Fitting a minibinder to an antibiotic biosynthesis monooxygenase

The surface this binder covers lies toward the C-terminal end of an antibiotic biosynthesis monooxygenase from Betaproteobacteria. It runs across alanine-rich helices, through a loop with neighboring prolines and onto a strand. Much of it is nonpolar, with a few charged side chains mixed in. The binder, a 73-residue miniprotein, meets it with its second and third helices.

Target sequence: MIRIMARITARSGREDELRSVLQDLLGPSRQESGCVSYELFQNQDDPLEFVTVEQWTDQAVADAHLASAHVAKAITLAAELLAQPPLIHRFSSID

Starting binder sequence: SREVEEAKEGYEEVIRLIEEVVRKHPEKRRDMEAIVRQFGGPFERLAAKLDPDADQARNIVLIMRFFYELFRR

Predicted structure:
């Protein structure tokens, strides 16, 4: 099991647009083979910050997700909305 | 395949471009290294398969180049 946590930060005033782009990513991502879960959150204390919390069956399917057409599309749509590059980290399950 | 080799060439080019930006503009190192750290491993693993998916390889390079262009400014 591979967990991915991505922190995505909107430019001030662009958070609603970024939310829409990230929301559109949910369906296609959840349909990918090996997607165990794919969730999107907005920080209650900082509405510019979004986090995806994802779980994939192995590294190869996590790689395939990052290489997918729907991720590439989301990134191109989000580019001018972002305050910084997304921070994407992979975690091994400890349990 | 020819498409996979083109993606590998594009990957090597974007790495060289990132290294140049880091050398000329050290203050951008964090953002540039993040591109390589987050997408380099996935690209290299994908490209090492016996029959790599050319679309996946191209997509990763496109993403890396897109972030390079956006954050080199």
């Amino acid at each position: 099991m591979i967990r991915i946590m991505a922190r995505i930060t909107a430019r001030s005033g662009r958070e609603d647009e970024l939310r829409s782009v990230l929301q559109d990513l949910l369906g296609p991502s959840r349909q990918e083979s090996g997607c165990v879960s794919y969730e999107l959150f907005q920080n209650q204390d900082d509405p510019l910050e979004f986090v995806t919390v994802e779980q994939w069956t192995d590294q190869a399917v996590a790689d395939a997700h990052l290489a997918s057409a729907h991720v590439a599309k989301a990134i191109t749509l989000a580019a001018e909305l972002l305050a910084q590059p997304p921070l994407i980290h992979r975690f091994s399950s400890i349990d | 395949s020819r498409e996979v080799e083109e993606a590998k060439e594009g990957y090597e080019e974007v790495i060289r471009l990132i290294e140049e930006v880091v050398r000329k503009h050290p203050e951008k190192r964090r953002d540039m290294e993040a591109i390589v750290r987050q997408f380099g491993g996935p690209f290299e693993r994908l490209a090492a398969k016996l029959d790599p998916d050319a679309d996946q390889a191209r997509n990763i390079v496109l993403i890396m180049r897109f972030f390079y262009e956006l954050f080199r400014r």

Every structure and every shift in binding described here comes from calculation, not experiment. Each variant is compared with the baseline, the best design so far, which at first is the starting binder.

Problem: Binder Gln38, on helix 2, hydrogen-bonds to the backbone of target Pro86 and Ile88 and rests against Leu87 and Ile88. What does Gln38Asn do?

Solution: Predicted affinity rises, and this variant becomes the baseline. Asn38 gives up Leu87 but keeps the hydrogen bonds and the Ile88 contact. Elsewhere, binder Arg30 bonds to target Gln84, binder Ile35 meets Pro85, and binder Gln56 reaches Ala64. The shorter amide may let the helix settle closer while satisfying the same backbone groups.

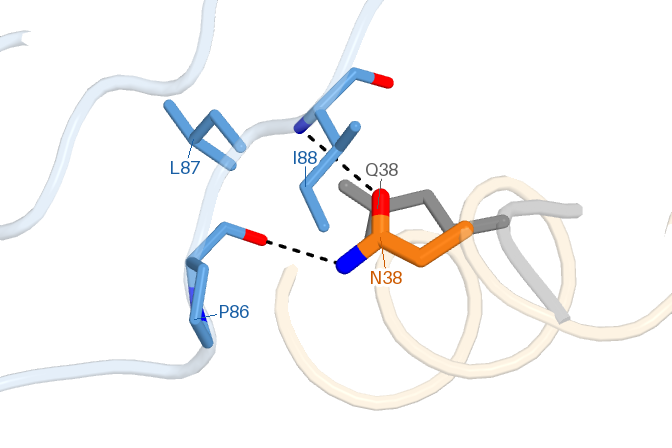
Gln38Asn, with the old side chain in gray, the new one in orange, and target Pro86, Leu87 and Ile88 in blue. Here and below, any dashes link polar atoms that lie close in one sampled model; the discussion ignores those that don't recur across predictions.

Problem: On helix 3, binder Phe66 lies against target Thr76 and Ala79. Does adding a hydroxyl through Phe66Tyr matter?

Solution: Predicted binding is essentially unchanged, so the baseline stays. Tyrosine touches the same residues, and its hydroxyl appears to find no partner on the target.

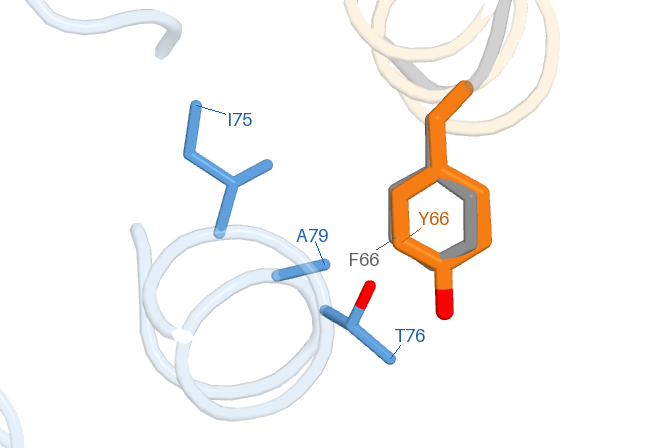
Phe66Tyr beside target Ile75, Thr76 and Ala79.

Problem: Binder Leu46, on helix 2, touches the target's acidic Asp63. How does Leu46Arg fare?

Solution: The calculation disfavors it, and leucine is kept. Arg46 forms a salt bridge with Asp63, but binder Ile63 loses target Ala72 and binder Phe67 loses target Leu82. The new charge pair probably does not repay the loss of nonpolar packing along helix 3.

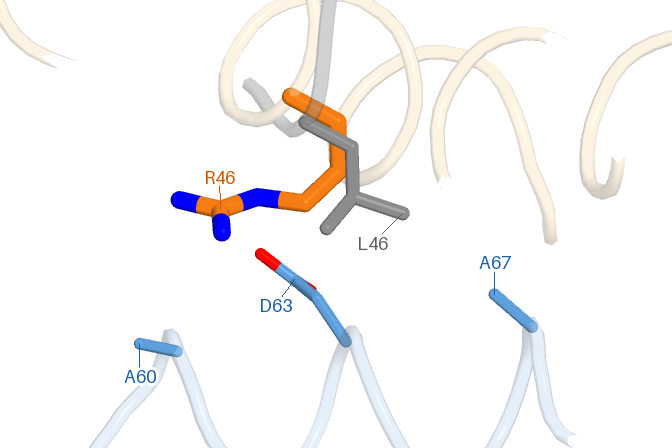
Leu46Arg with target Ala60, Asp63 and Ala67.

Problem: Near the end of helix 3, binder Phe71 spans the target loop of Leu82, Ala83, Gln84 and Pro85. What happens with Phe71Leu?

Solution: Predicted affinity falls sharply, and the change is dropped. Leucine reaches only Pro85. Binder Arg30 also loses its bond to Gln84, and binder Ile35 leaves Pro85. A smaller hydrophobic group seems unable to cover the loop as the broad ring does.

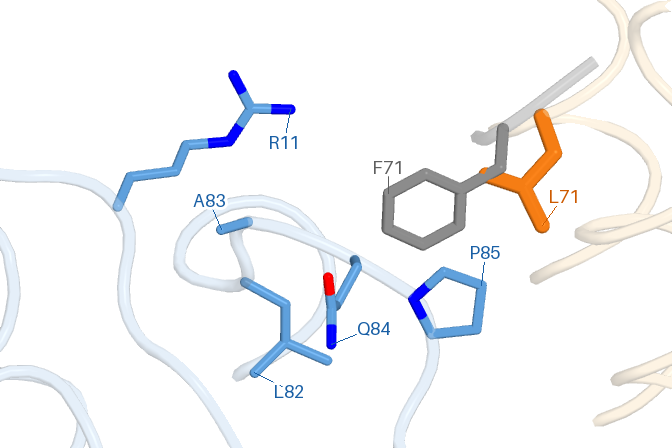
Phe71Leu at the target loop from Leu82 to Pro85.

Problem: Phe71Ile replaces the same loop-spanning ring with a side chain that branches nearer the backbone. How does that shape do?

Solution: It is expected to hurt badly, so Phe71 remains. Isoleucine also touches only target Pro85, and binder Ile35 again loses that proline. Moving the branch apparently cannot make up for the missing reach.

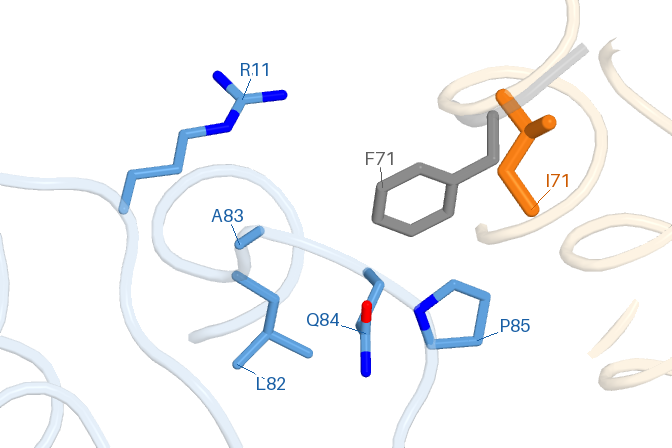
Phe71Ile with target Leu82, Ala83, Gln84 and Pro85.

Problem: Binder Ile35 leans on target Pro85 from helix 2. What is the effect of Ile35Tyr?

Solution: Predicted affinity falls, and isoleucine stays. Tyr35 only grazes target Pro86. Some contacts appear elsewhere, but binder Asp31 leaves Pro85, and the hydrogen bonds from binder Arg30 to Gln84 and binder Asn38 to Pro86 disappear. The bulky ring likely disturbs how the helix sits against the loop.

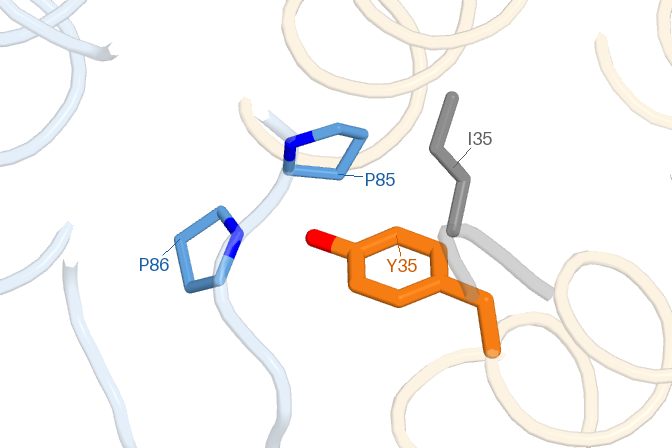
Ile35Tyr near target Pro85 and Pro86.

Problem: Binder Pro42, within helix 2, sits against target Asp63 and Leu66. What follows from Pro42Lys?

Solution: The calculation strongly disfavors it, and it is set aside. No reliable bound arrangement emerges, so the lysine's contacts are unknown. A long charged chain may not fit where compact proline does, or proline may shape the helix usefully, but both ideas are guesses.

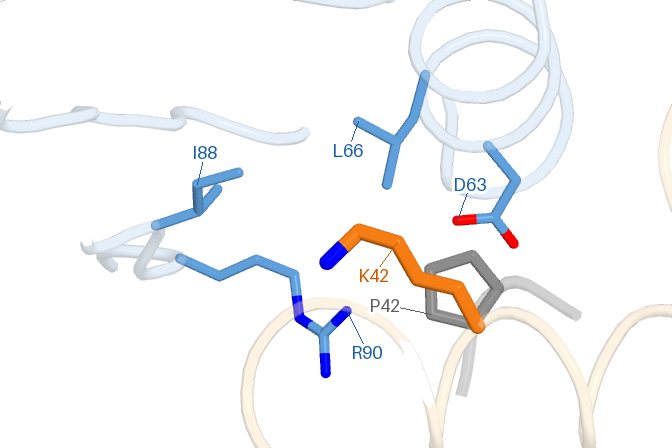
Pro42Lys with target Asp63, Leu66, Ile88 and Arg90.

Problem: Binder Ile60, on helix 3, contacts target Ala67. Does trimming it with Ile60Val make a difference?

Solution: The prediction hardly moves, and the baseline is retained. Valine still touches Ala67, suggesting that isoleucine's extra carbon contributes little.

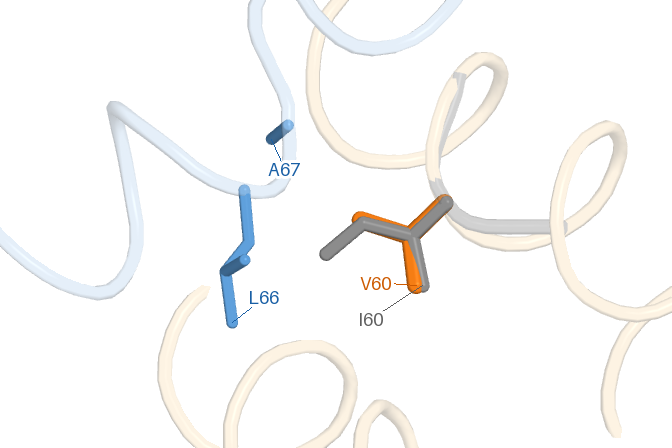
Ile60Val next to target Leu66 and Ala67.

Problem: Arg73, in the loop at the binder's C-terminus, has no persistent contact with the target in the baseline. What does Arg73Tyr bring?

Solution: Predicted affinity drops steeply, so arginine is kept. Tyrosine finds no lasting contact either, while binder Phe66 loses target Thr76 and binder Phe71 loses target Leu82. These shifts do not readily explain so large an effect, though losing the positive charge might contribute.

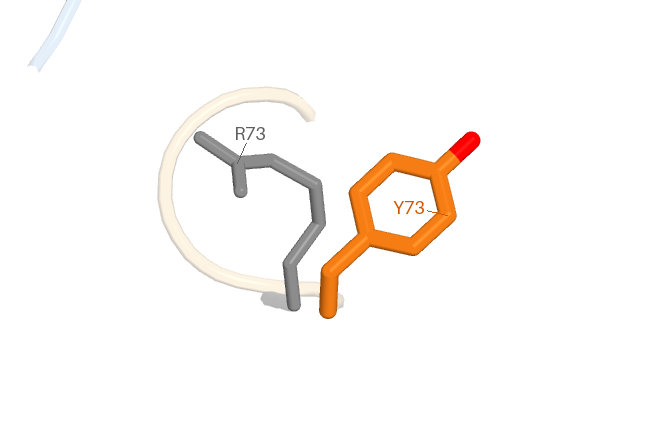
Arg73Tyr, with the old binder overlaid on the new pose and no target residue near enough to draw.

Problem: Binder Asn38 hydrogen-bonds to the backbone of target Pro86 and Ile88 and nestles against Ile88. How does Asn38Ser compare?

Solution: The two are about level in the calculation, and Asn38 stays. Serine preserves those interactions and adds a backbone hydrogen bond with target Arg90, while binder Phe39 and Pro42 gain contacts nearby. Either short polar side chain seems to suit the site, and extra contacts need not mean tighter predicted binding.

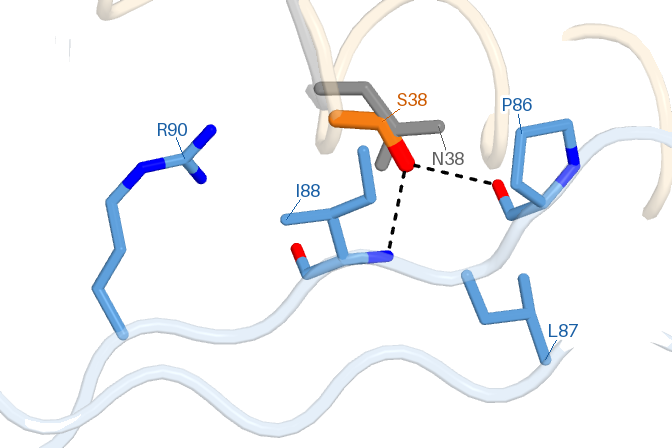
Asn38Ser alongside target Pro86, Leu87, Ile88 and Arg90.

Problem: Binder Phe71 still covers target Leu82 through Pro85. What does Phe71Val do there?

Solution: It is expected to hurt and is not adopted. Valine holds only Pro85, and binder Phe66 and Leu70 both lose target Ala79. Reduced loop coverage is again the likely cause. The penalty is milder than with leucine or isoleucine, so size cannot be the whole story; a new contact between binder Leu70 and target Gln84 may partly compensate.

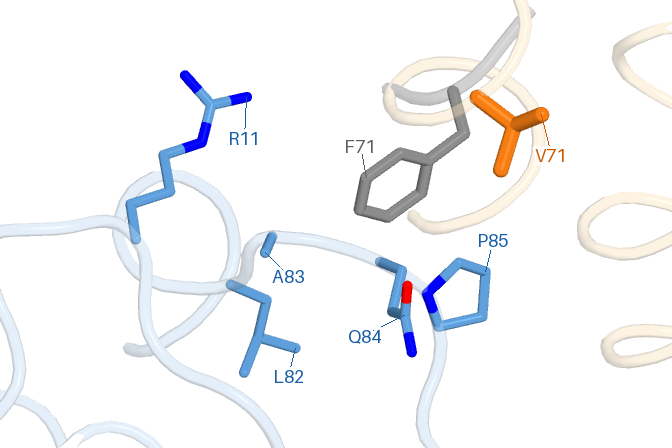
Phe71Val facing target Leu82, Ala83, Gln84 and Pro85.

Problem: Binder Gln56, on helix 3, touches target Ala64 and Ala67. Where does Gln56Arg land?

Solution: Predicted affinity falls, leaving the baseline in place. Arginine keeps both alanines and hydrogen-bonds to the backbone of Ala64, while binder Leu46 loses target Asp63. The contacts give no clear explanation, although holding a charge against nonpolar alanines could cost more than the bond returns.

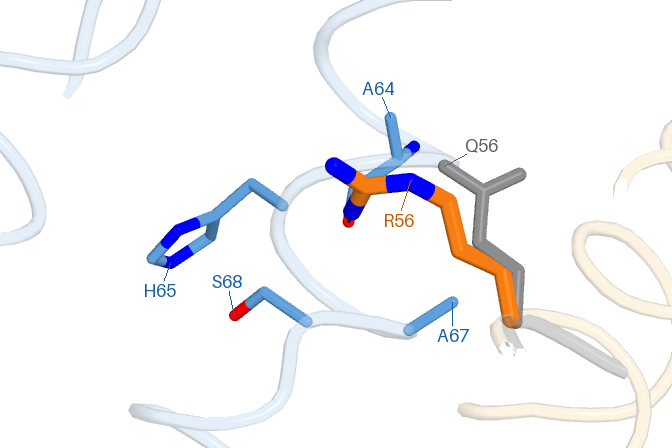
Gln56Arg with target Ala64, His65, Ala67 and Ser68.

Problem: Binder Ile63 presses on Ala72 and Ile75 in a target helix. What comes of Ile63Tyr?

Solution: The change is computed to be roughly neutral and is not carried forward. Tyrosine keeps that packing and hydrogen-bonds to the backbone of target Leu66 and Ala72. Other contacts form too, but binder Pro42 loses target Asp63 and binder Gln56 loses target Ala64. The gains and losses plausibly cancel.

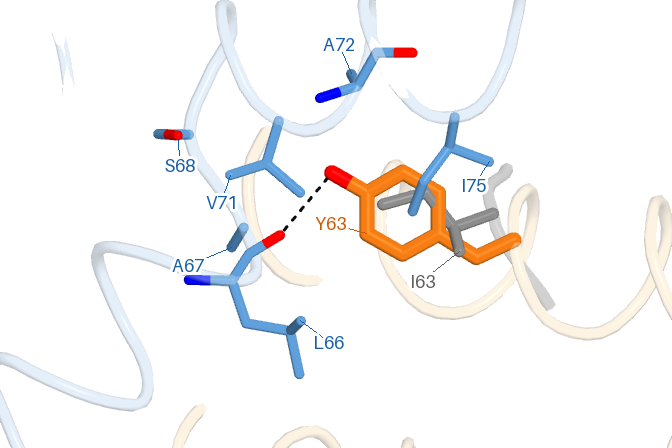
Ile63Tyr among target Leu66, Val71, Ala72 and Ile75.

Problem: Binder Phe66 lays its ring on target Thr76 and Ala79. What happens when Phe66Val shrinks it?

Solution: The calculation favors this variant, making Gln38Asn + Phe66Val the baseline. Valine only brushes target Ile75 and Ala79, while binder Asn59 gains contact with target Ala72. Since phenylalanine and tyrosine perform alike, a large ring here may crowd the facing helix, and valine may ease that fit.

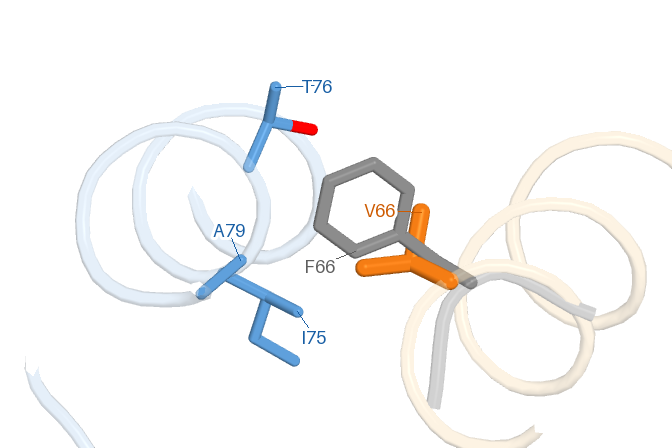
Phe66Val opposite target Ile75, Thr76 and Ala79.

Problem: Binder Asp31, on helix 2, touches target Pro85. Does removing its charge with Asp31Asn matter?

Solution: Predicted affinity holds about steady, and Asp31 stays. Asparagine keeps the proline contact, which suggests that this interaction depends little on charge.

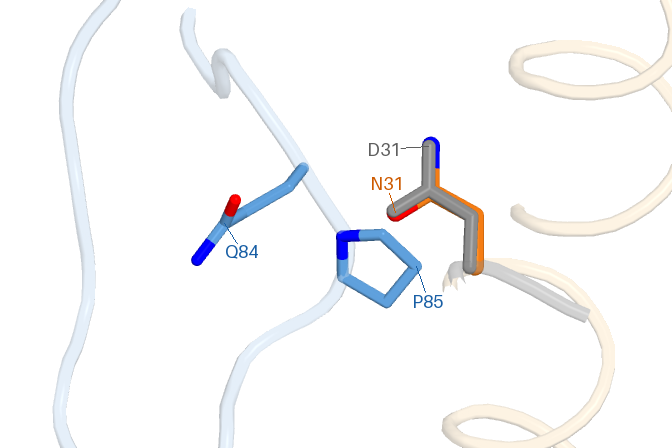
Asp31Asn by target Gln84 and Pro85.

Problem: Binder Leu70, on helix 3, rests on target Ala79. How does Leu70Arg fare?

Solution: It is expected to help and joins the baseline. Arginine lies along target Ala79 and Glu80, forms a salt bridge with Glu80, and hydrogen-bonds to the backbone of Ala79 and Leu82. Binder Ala34 also gains contact with target Pro85. Arginine's stem probably replaces leucine's packing while its tip adds polar bonds, together outweighing the nearby positive charge of target Arg11.

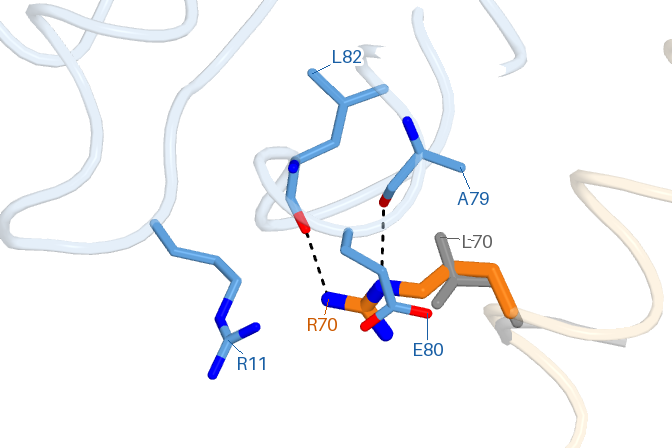
Leu70Arg with target Arg11, Ala79, Glu80 and Leu82.

The best design overall is Gln38Asn + Phe66Val + Leu70Arg. Its predicted binding is far better than that of the start, and its interface is modelled with confidence.

Final binder sequence: SREVEEAKEGYEEVIRLIEEVVRKHPEKRRDMEAIVRNFGGPFERLAAKLDPDADQARNIVLIMRVFYERFRR

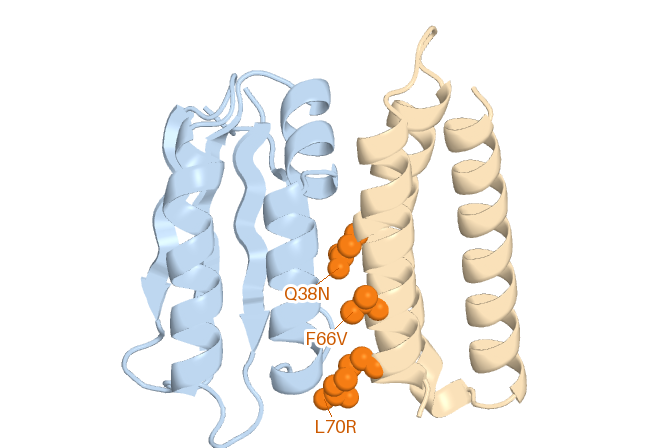
The whole final complex, with the target in pale blue, the binder in pale orange and the side chains that differ from the start as orange spheres.

On binder helix 2, the predictions favor a short polar side chain at position 38, asparagine or serine, to bond with the backbone of target Pro86 and Ile88. Around it, they prefer binder Ile35 on target Pro85 and binder Pro42 and Leu46 by target Asp63. Tyrosine at 35, lysine at 42 and arginine at 46 are all disfavored, even though that arginine makes a salt bridge.

On binder helix 3, they favor phenylalanine at 71 to cover the target loop from Leu82 to Pro85, a small side chain such as valine at 66, and arginine at 70 to engage target Glu80 and the neighboring backbone. Binder Arg73, which also pairs with Glu80 in the final model, is worth keeping. There is some freedom at binder positions 60 and 63, as at 31 on helix 2. The choices the predictions advise against are smaller aliphatic side chains at 71, a large ring at 66, arginine at 56 and tyrosine at 73.